Mutating a helical minibinder against an ACB domain-containing protein

The target was an ACB domain-containing protein, a member of the acyl-CoA-binding family. Its site spanned a stretch with the polar residues threonine, asparagine and glutamine, plus a methionine-rich loop and the helix following it.

Target sequence: MSEEISAQLKNEFNETSELAKSLPIGVTNQEKLQLYAHFKQANEGDINTDRPGMMDFAGKAKWDEWNKLKGMSKQAAMEKYIQVYKDLKAKYVKD

Starting binder, 88 residues: SRKELYALVEAVYDLIMQLMRLKQQIDDEELTQAVDRLYNQSYEFVKEVAAMEKNNEDEKIEALKQKGEALLAEMETVLAKIQAKINQ

A model of the two together, with the target as the first chain:
């Protein structure tokens, strides 16, 4: 199946990525990595770079989280990104 | 030796990433905070090893090995506590 991404989903994904910039400082590193990984999968698809070296702790963490999403379609990654953001908003941002 | 230090760097990274995954399966503030603290310590440890390598500071190898071993021991204690919580 080809990846079919509606204009509505693309718009929601883009709006969500802008809103994610305003998440409060309390968001953990793991939660930020989940957003990062789904963002990369949504925009670039499967990871296509080599795993960073032993001394690049941050780079390895990002690579490993993106690599876990291998095989996820760009559409599914956009949907998951939006859901991850909504969960974080509910957890860290009071209405 | 340097080989042993690099093995510790790899072991520290692997274990802290395992802890980061497993903490999501429990609802325990103390253990979650312990994992977050260990994540920061692991990051700083690897940064120190990288600096030692870049600056050719071979005299620091044994001190860094001791630090890595202590860090792994702490992480193994926290791992056991998390696994006990998951199995309850």
């Amino acid at each position: 199946m080809s990846e079919e991404i509606s204009a509505q989903l693309k718009n929601e994904f883009n709006e969500t990525s802008e809103l994610a910039k305003s998440l409060p400082i309390g968001v953990t590193n793991q939660e930020k990595l989940q957003l990062y990984a789904h963002f990369k999968q949504a925009n670039e698809g499967d990871i296509n770079t080599d795993r960073p070296g032993m001394m690049d702790f941050a780079g390895k963490a990002k690579w490993d989280e993106w690599n876990k999403l291998k095989g996820m379609s760009k559409q599914a990654a956009m949907e998951k990104y939006i859901q991850v953001y909504k969960d974080l908003k509910a957890k860290y941002v009071k209405d | 030796s340097r080989k042993e230090l690099y093995a510790l760097v790899e072991a520290v990274y692997d274990l802290i990433m395992q802890l980061m995954r497993l903490k999501q399966q429990i609802d325990d503030e103390e253990l979650t905070q312990a994992v977050d603290r260990l994540y920061n310590q692991s990051y700083e440890f690897v940064k120190e090893v990288a600096a030692m390598e870049k600056n050719n500071e071979d005299e620091k190898i044994e001190a860094l090995k001791q630090k890595g071993e202590a860090l792994l021991a702490e992480m193994e204690t926290v791992l056991a506590k998390i696994q006990a919580k998951i199995n309850q």

All structures and binding effects here were computed, and would need experiments to confirm them.

The binder initially used its first two helices to cover target N29, Q30, M54, M55, F57, K60, A61 and D64. Each new design was made from the best one so far, the working design, and compared with it.

Y39F, applied to the starting binder, yielded equivalent predicted binding. On helix 2, both rings lay against target N29 and F57, while binder M20 picked up a contact with N29. The tyrosine hydroxyl therefore seemed dispensable, but the mutation was not kept.

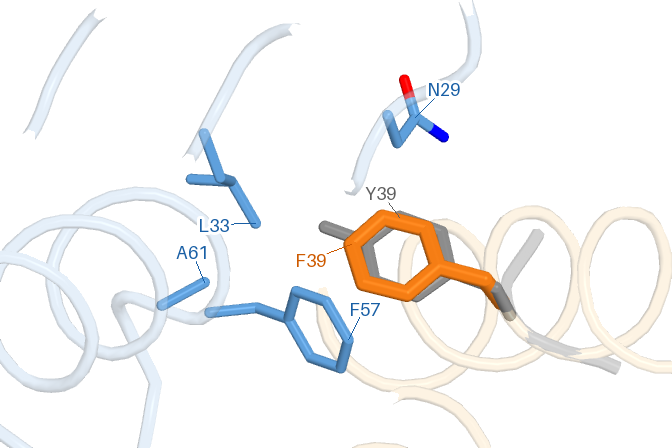
Y39F beside target N29, L33, F57 and A61, with the old side chain gray, the new one orange and target residues blue. Throughout, dashed lines are the polar contacts of just the one model drawn; the description keeps to bonds found in a majority of the models.

From what the model said, Y39H likely diminished binding. The contacts with target N29 and F57 gave way to an uncertain binding mode. Histidine is aromatic too, but smaller and more polar, which probably made it a poorer partner for F57.

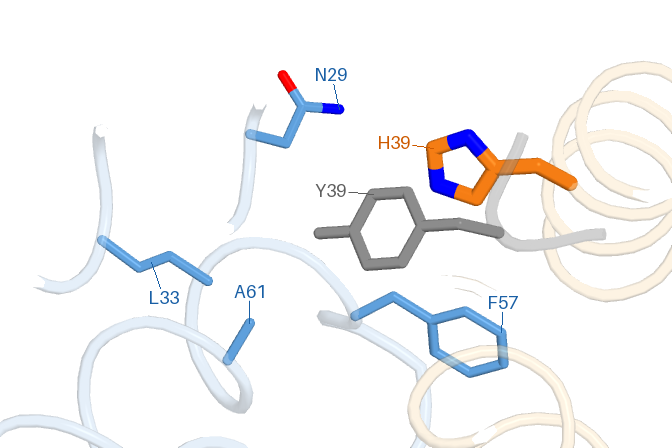
Y39H with target N29, L33, F57 and A61.

As far as predicted binding went, Y39I was detrimental, and the complex could not be modelled reliably. Isoleucine is hydrophobic but short and branched near the backbone, so it may have failed to reach across target N29 and F57 as the ring had.

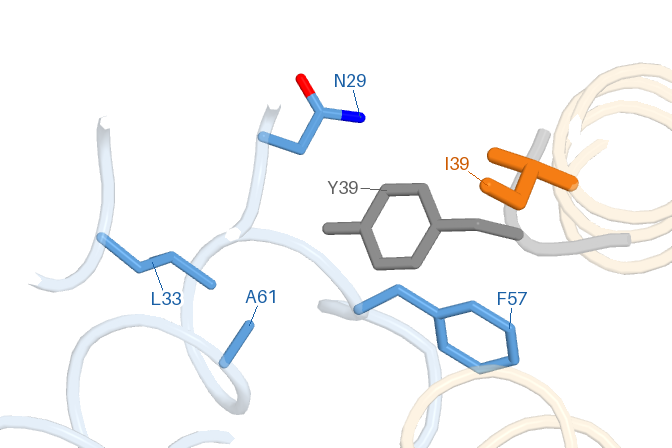
Y39I with target N29, L33, F57 and A61.

Predicted affinity for the Y6E/V9A/E30Y variant fell sharply, with no dependable placement on the target. On helix 1, Y6 had covered target M54 and M55, and V9 had touched M54, whereas binder E30 had no steady contact. Putting a charge and a smaller side chain against the methionines plausibly spoiled the hydrophobic fit, though no mutation was tested alone.

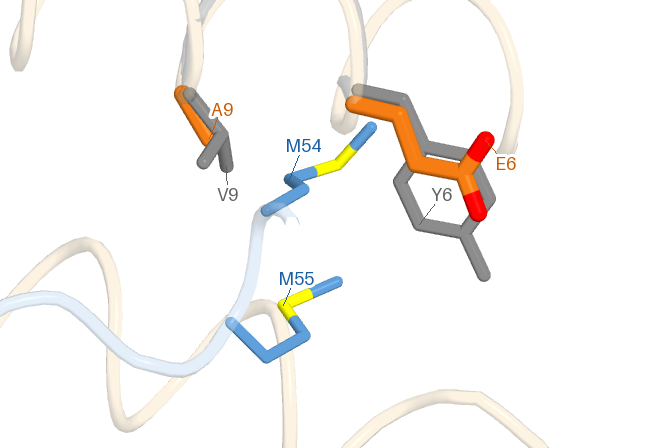
Y6E/V9A laid onto the earlier design's pose, with target M54 and M55.

The binder carrying A50F was predicted to underperform the working design badly. A50, on helix 2, had rested against target M55, and with phenylalanine no convincing complex emerged. There was probably room for a methyl group here but not a ring.

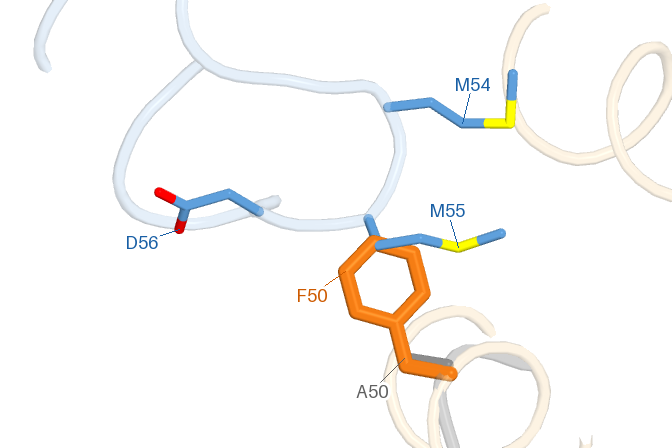
A50F laid onto the earlier design's pose, with target M54, M55 and D56.

The modelled interaction of the L19P/D28S/Y39F variant gained strength, and this became the working design. F39 kept target N29 and F57 and now also reached L33 and A61, nonpolar neighbors well suited to a phenyl ring. Binder M20 met N29, and binder D36 touched target T28 and hydrogen-bonded to the N29 backbone.

Neither position 19, in helix 1, nor position 28, in a loop, held a steady target contact before or after. Since Y39F alone had been neutral, one or both of the other mutations may have adjusted how the helices sat. Proline usually distorts a helix, but its separate role was untested.

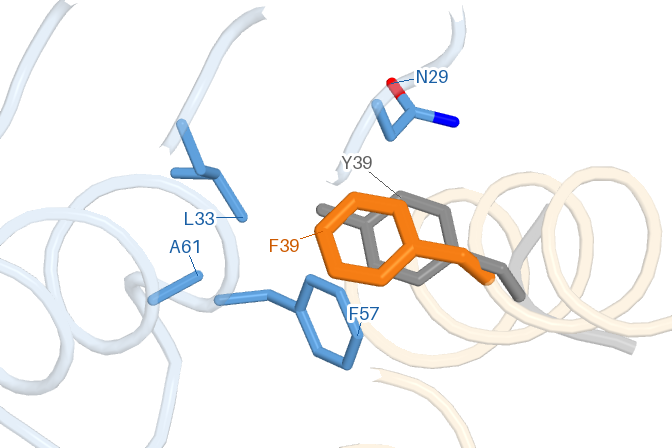
Y39F with target N29, L33, F57 and A61.

R21D/Q24H/F39V yielded a much looser predicted binder whose position was uncertain. R21, on helix 1, had formed a salt bridge with target E65 while lying against the like-charged K68, and loop residue Q24 had grazed target Q30 and Q34. Aspartate could have repelled E65, and valine could have left the space around F39 underfilled, but these effects could not be separated.

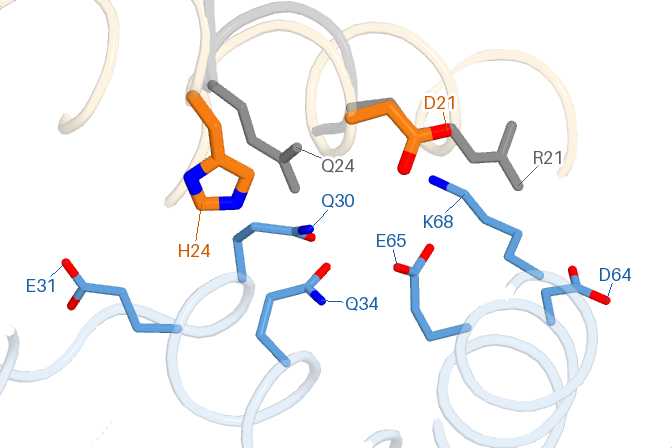
R21D/Q24H laid onto the earlier design's pose, with target Q30, E31, Q34, D64, E65 and K68.

According to the model, F39I likely diminished binding severely. The ring had spanned target N29, L33, F57 and A61, and without it no reliable arrangement was found. As with Y39I, being hydrophobic was apparently not enough.

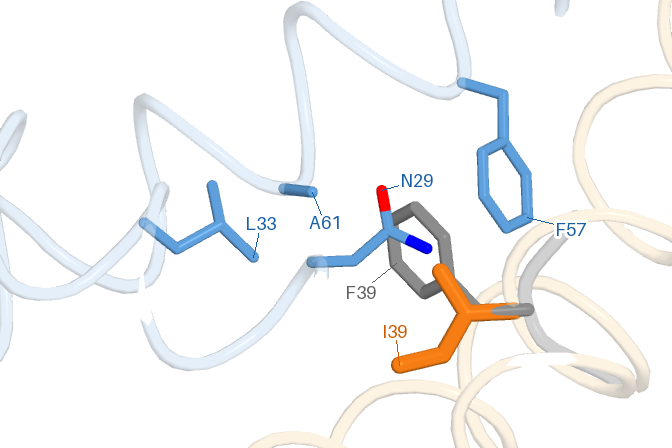
F39I laid onto the earlier design's pose, with target N29, L33, F57 and A61.

For predicted binding, G68A was beneficial, and it joined the working design. This binder position, in helix 3, had no steady target contact as either residue, so the contacts did not explain the gain. Alanine favors helices much more than glycine does and may have steadied the fold.

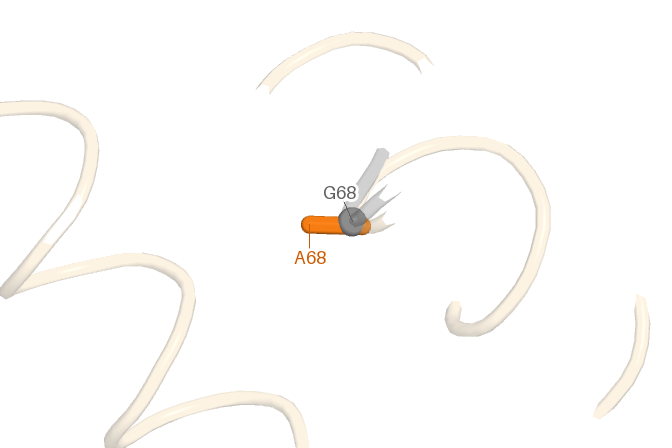
G68A, with no target residue close enough to draw.

Predicted affinity for F39I, now on the A68 background, dropped steeply. The packing against target N29, L33, F57 and A61 again gave way to an unresolved binding mode, so any support from helix 3 evidently could not make up for the ring.

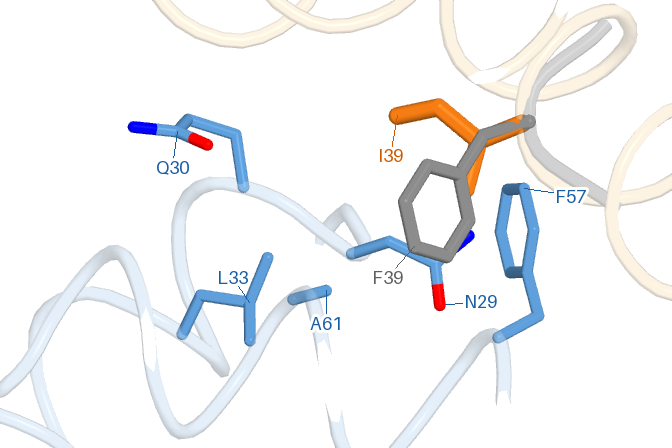
F39I laid onto the earlier design's pose, with target N29, Q30, L33, F57 and A61.

The binder carrying K23S/F39M/N40M roughly matched the working design in predicted binding and was set aside. Loop residue K23 had hydrogen-bonded to target T28 and touched Q30, and serine did neither. M40 only brushed target N29, where N40 had made a hydrogen bond, and binder M20 lost N29 too. M39 gave up L33 and A61 but held N29 and F57, suggesting that a long, flexible hydrophobe could stand in for the ring, at least in this combination.

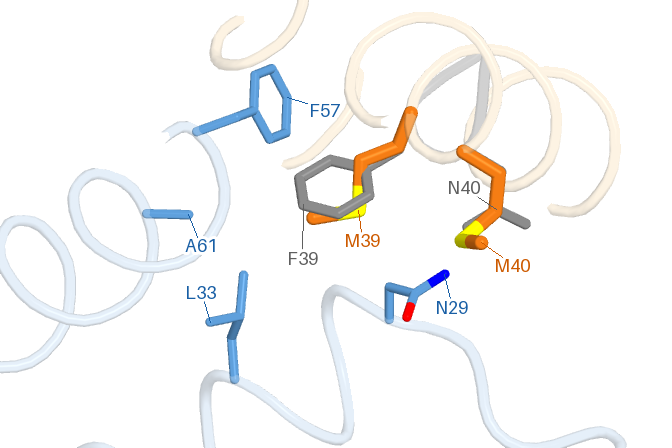
F39M/N40M with target N29, L33, F57 and A61.

The modelled interaction of the S42N variant lost a great deal of strength. S42, on helix 2, had sat against target F57, and the variant could not be placed with confidence. A larger, polar amide probably crowded that ring.

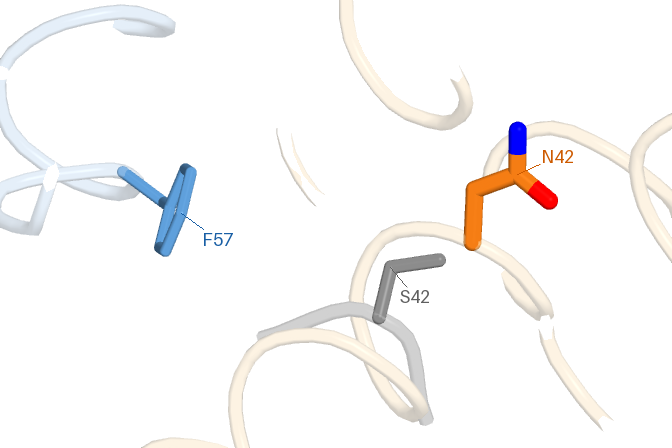
S42N beside target F57.

V46L yielded a far looser binder in the prediction, with no trustworthy binding geometry. Valine had contacted both target M55 and F57 from helix 2. Leucine is similarly greasy but longer, which pointed to a tight limit on size or shape.

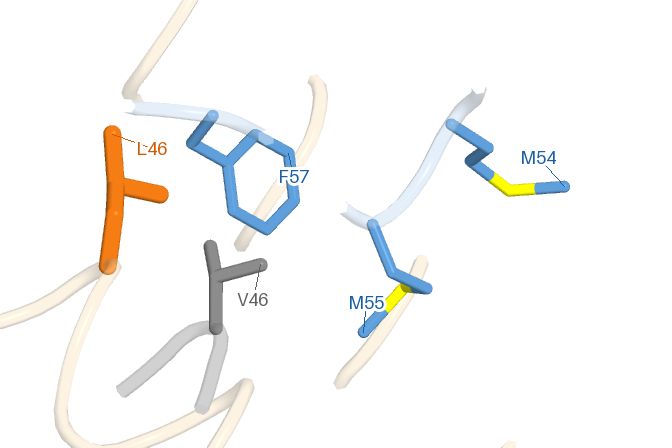
V46L with target M54, M55 and F57.

Going by the model, Y43D likely enhanced binding, and it was carried forward. On helix 2, tyrosine had touched target F57 and A58, while aspartate kept only F57. Elsewhere, the backbone of binder M20 gained a hydrogen bond to target Q30. Aspartate is no natural partner for a phenyl ring, so the benefit may have come from removing bulk and letting the binder settle differently.

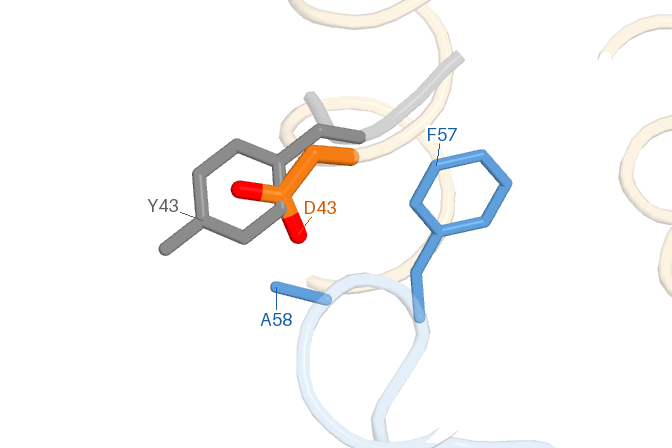
Y43D with target F57 and A58.

In terms of predicted binding, K23V was neutral and was not kept. By now this loop position had no steady target contact with either side chain. Binder Q24 gained a contact with target Q30, while binder M17 lost A61, D36 lost its packing on N29, and the M20 backbone bond to Q30 disappeared. These peripheral contacts seemed able to shift at little cost.

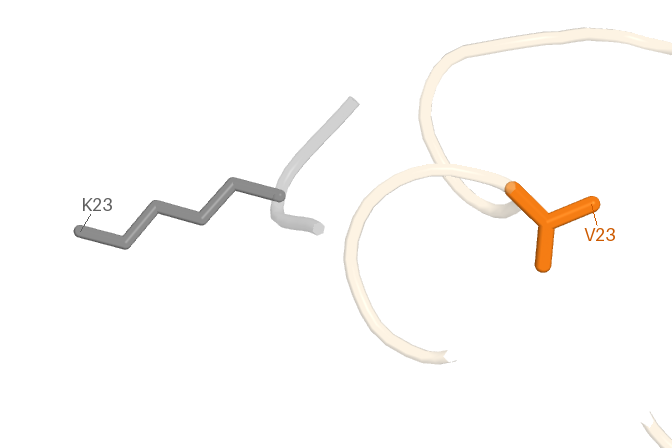
K23V, with the old binder laid onto the new pose and no target residue close enough to draw.

Predicted affinity for the E74K variant stayed about the same, leaving the working design in place. Neither residue engaged the target from helix 3, which probably explained why reversing the charge mattered so little.

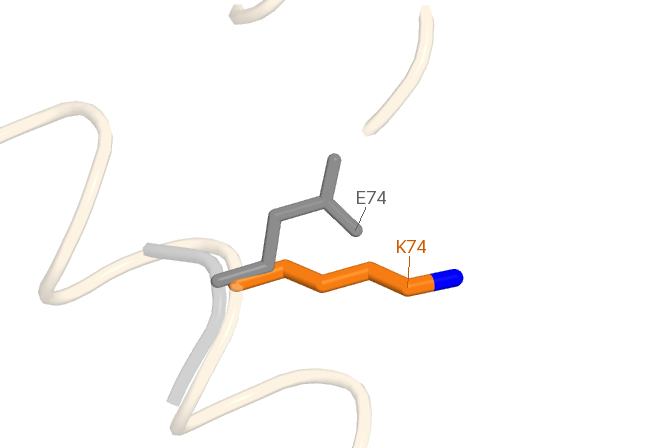
E74K, with no target residue close enough to draw.

The binder carrying K23V/A70S/E76R was predicted to match the working design and was not adopted. The loop position and both helix 3 positions lacked steady target contacts before and after. As with K23V alone, binder Q24 met target Q30, while the M17 contact with A61 and the M20 backbone bond to Q30 were lost.

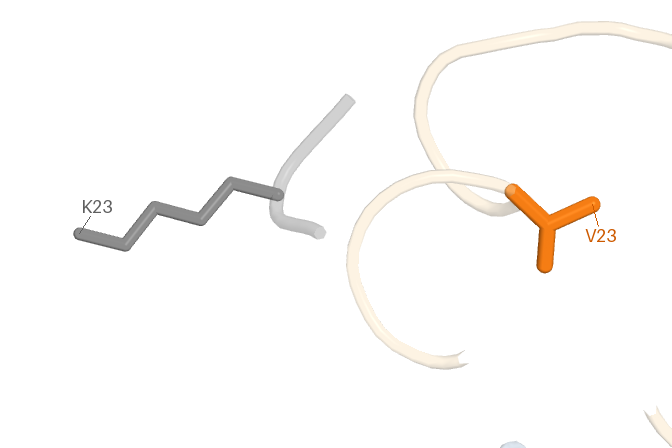
K23V, with the old binder laid onto the new pose and no target residue near enough to show.

The modelled interaction of the D14P/E74K/E76R variant kept about the same strength, so the working design stood. None of these positions steadily touched the target, although P14 lay within helix 1. Binder V12 gained target F57 and Y13 packed against D64, while M17 lost A61 and M20 lost both N29 and its backbone bond to Q30. Proline may have nudged the helix, trading some contacts for others.

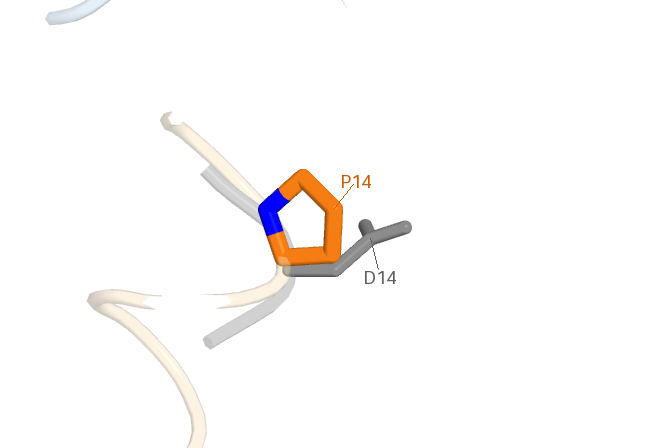
D14P, with no target residue close enough to draw.

D14P/K23V/E76R yielded equivalent predicted binding and was not retained. Again, the mutated residues made no steady target contacts. The same V12 and Y13 contacts appeared, and binder D43 hydrogen-bonded to the backbone of target A58. Meanwhile Y13 lost its bond to the A61 backbone, M17 lost A61 and M20 lost N29, so gains and losses apparently balanced.

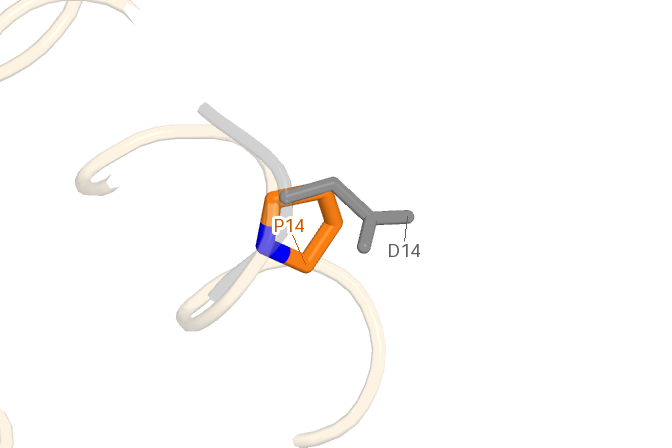
D14P, with no target residue near enough to show.

The best design overall carried L19P/D28S/Y39F/Y43D/G68A. It was predicted to bind far better than the starting binder, with a confidently modelled interface.

Final sequence: SRKELYALVEAVYDLIMQPMRLKQQIDSEELTQAVDRLFNQSDEFVKEVAAMEKNNEDEKIEALKQKAEALLAEMETVLAKIQAKINQ

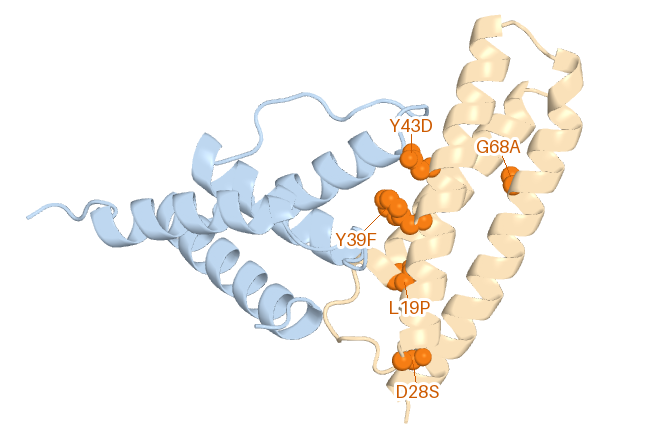
The final complex, with the target pale blue, the binder pale orange and side chains that differ from the start as orange spheres.

Taken together, the predictions favored a close hydrophobic fit around target M54, M55 and F57. Binder Y6, V9, E10, V46, V49 and A50 covered the methionines, while Y13, I16, F39, S42, D43 and V46 surrounded F57. Position 39 suited phenylalanine and tolerated tyrosine or, in combination, methionine. Positions 42, 46 and 50 favored their compact serine, valine and alanine, and position 43 did better with aspartate than tyrosine.

Polar contacts bordered that patch. Binder Y13 hydrogen-bonded to target D64 and the K60 and A61 backbone, R21 paired with D64 in the final model, and D36 and N40 bonded to N29, although none of these was tested alone. Away from the interface, the predictions favored alanine over glycine at binder position 68 and tolerated charge reversals at 74 and 76. They argued against histidine or short, branched residues at 39, extra bulk at 42, 46 or 50, and probably against stripping the hydrophobic cover from positions 6 and 9.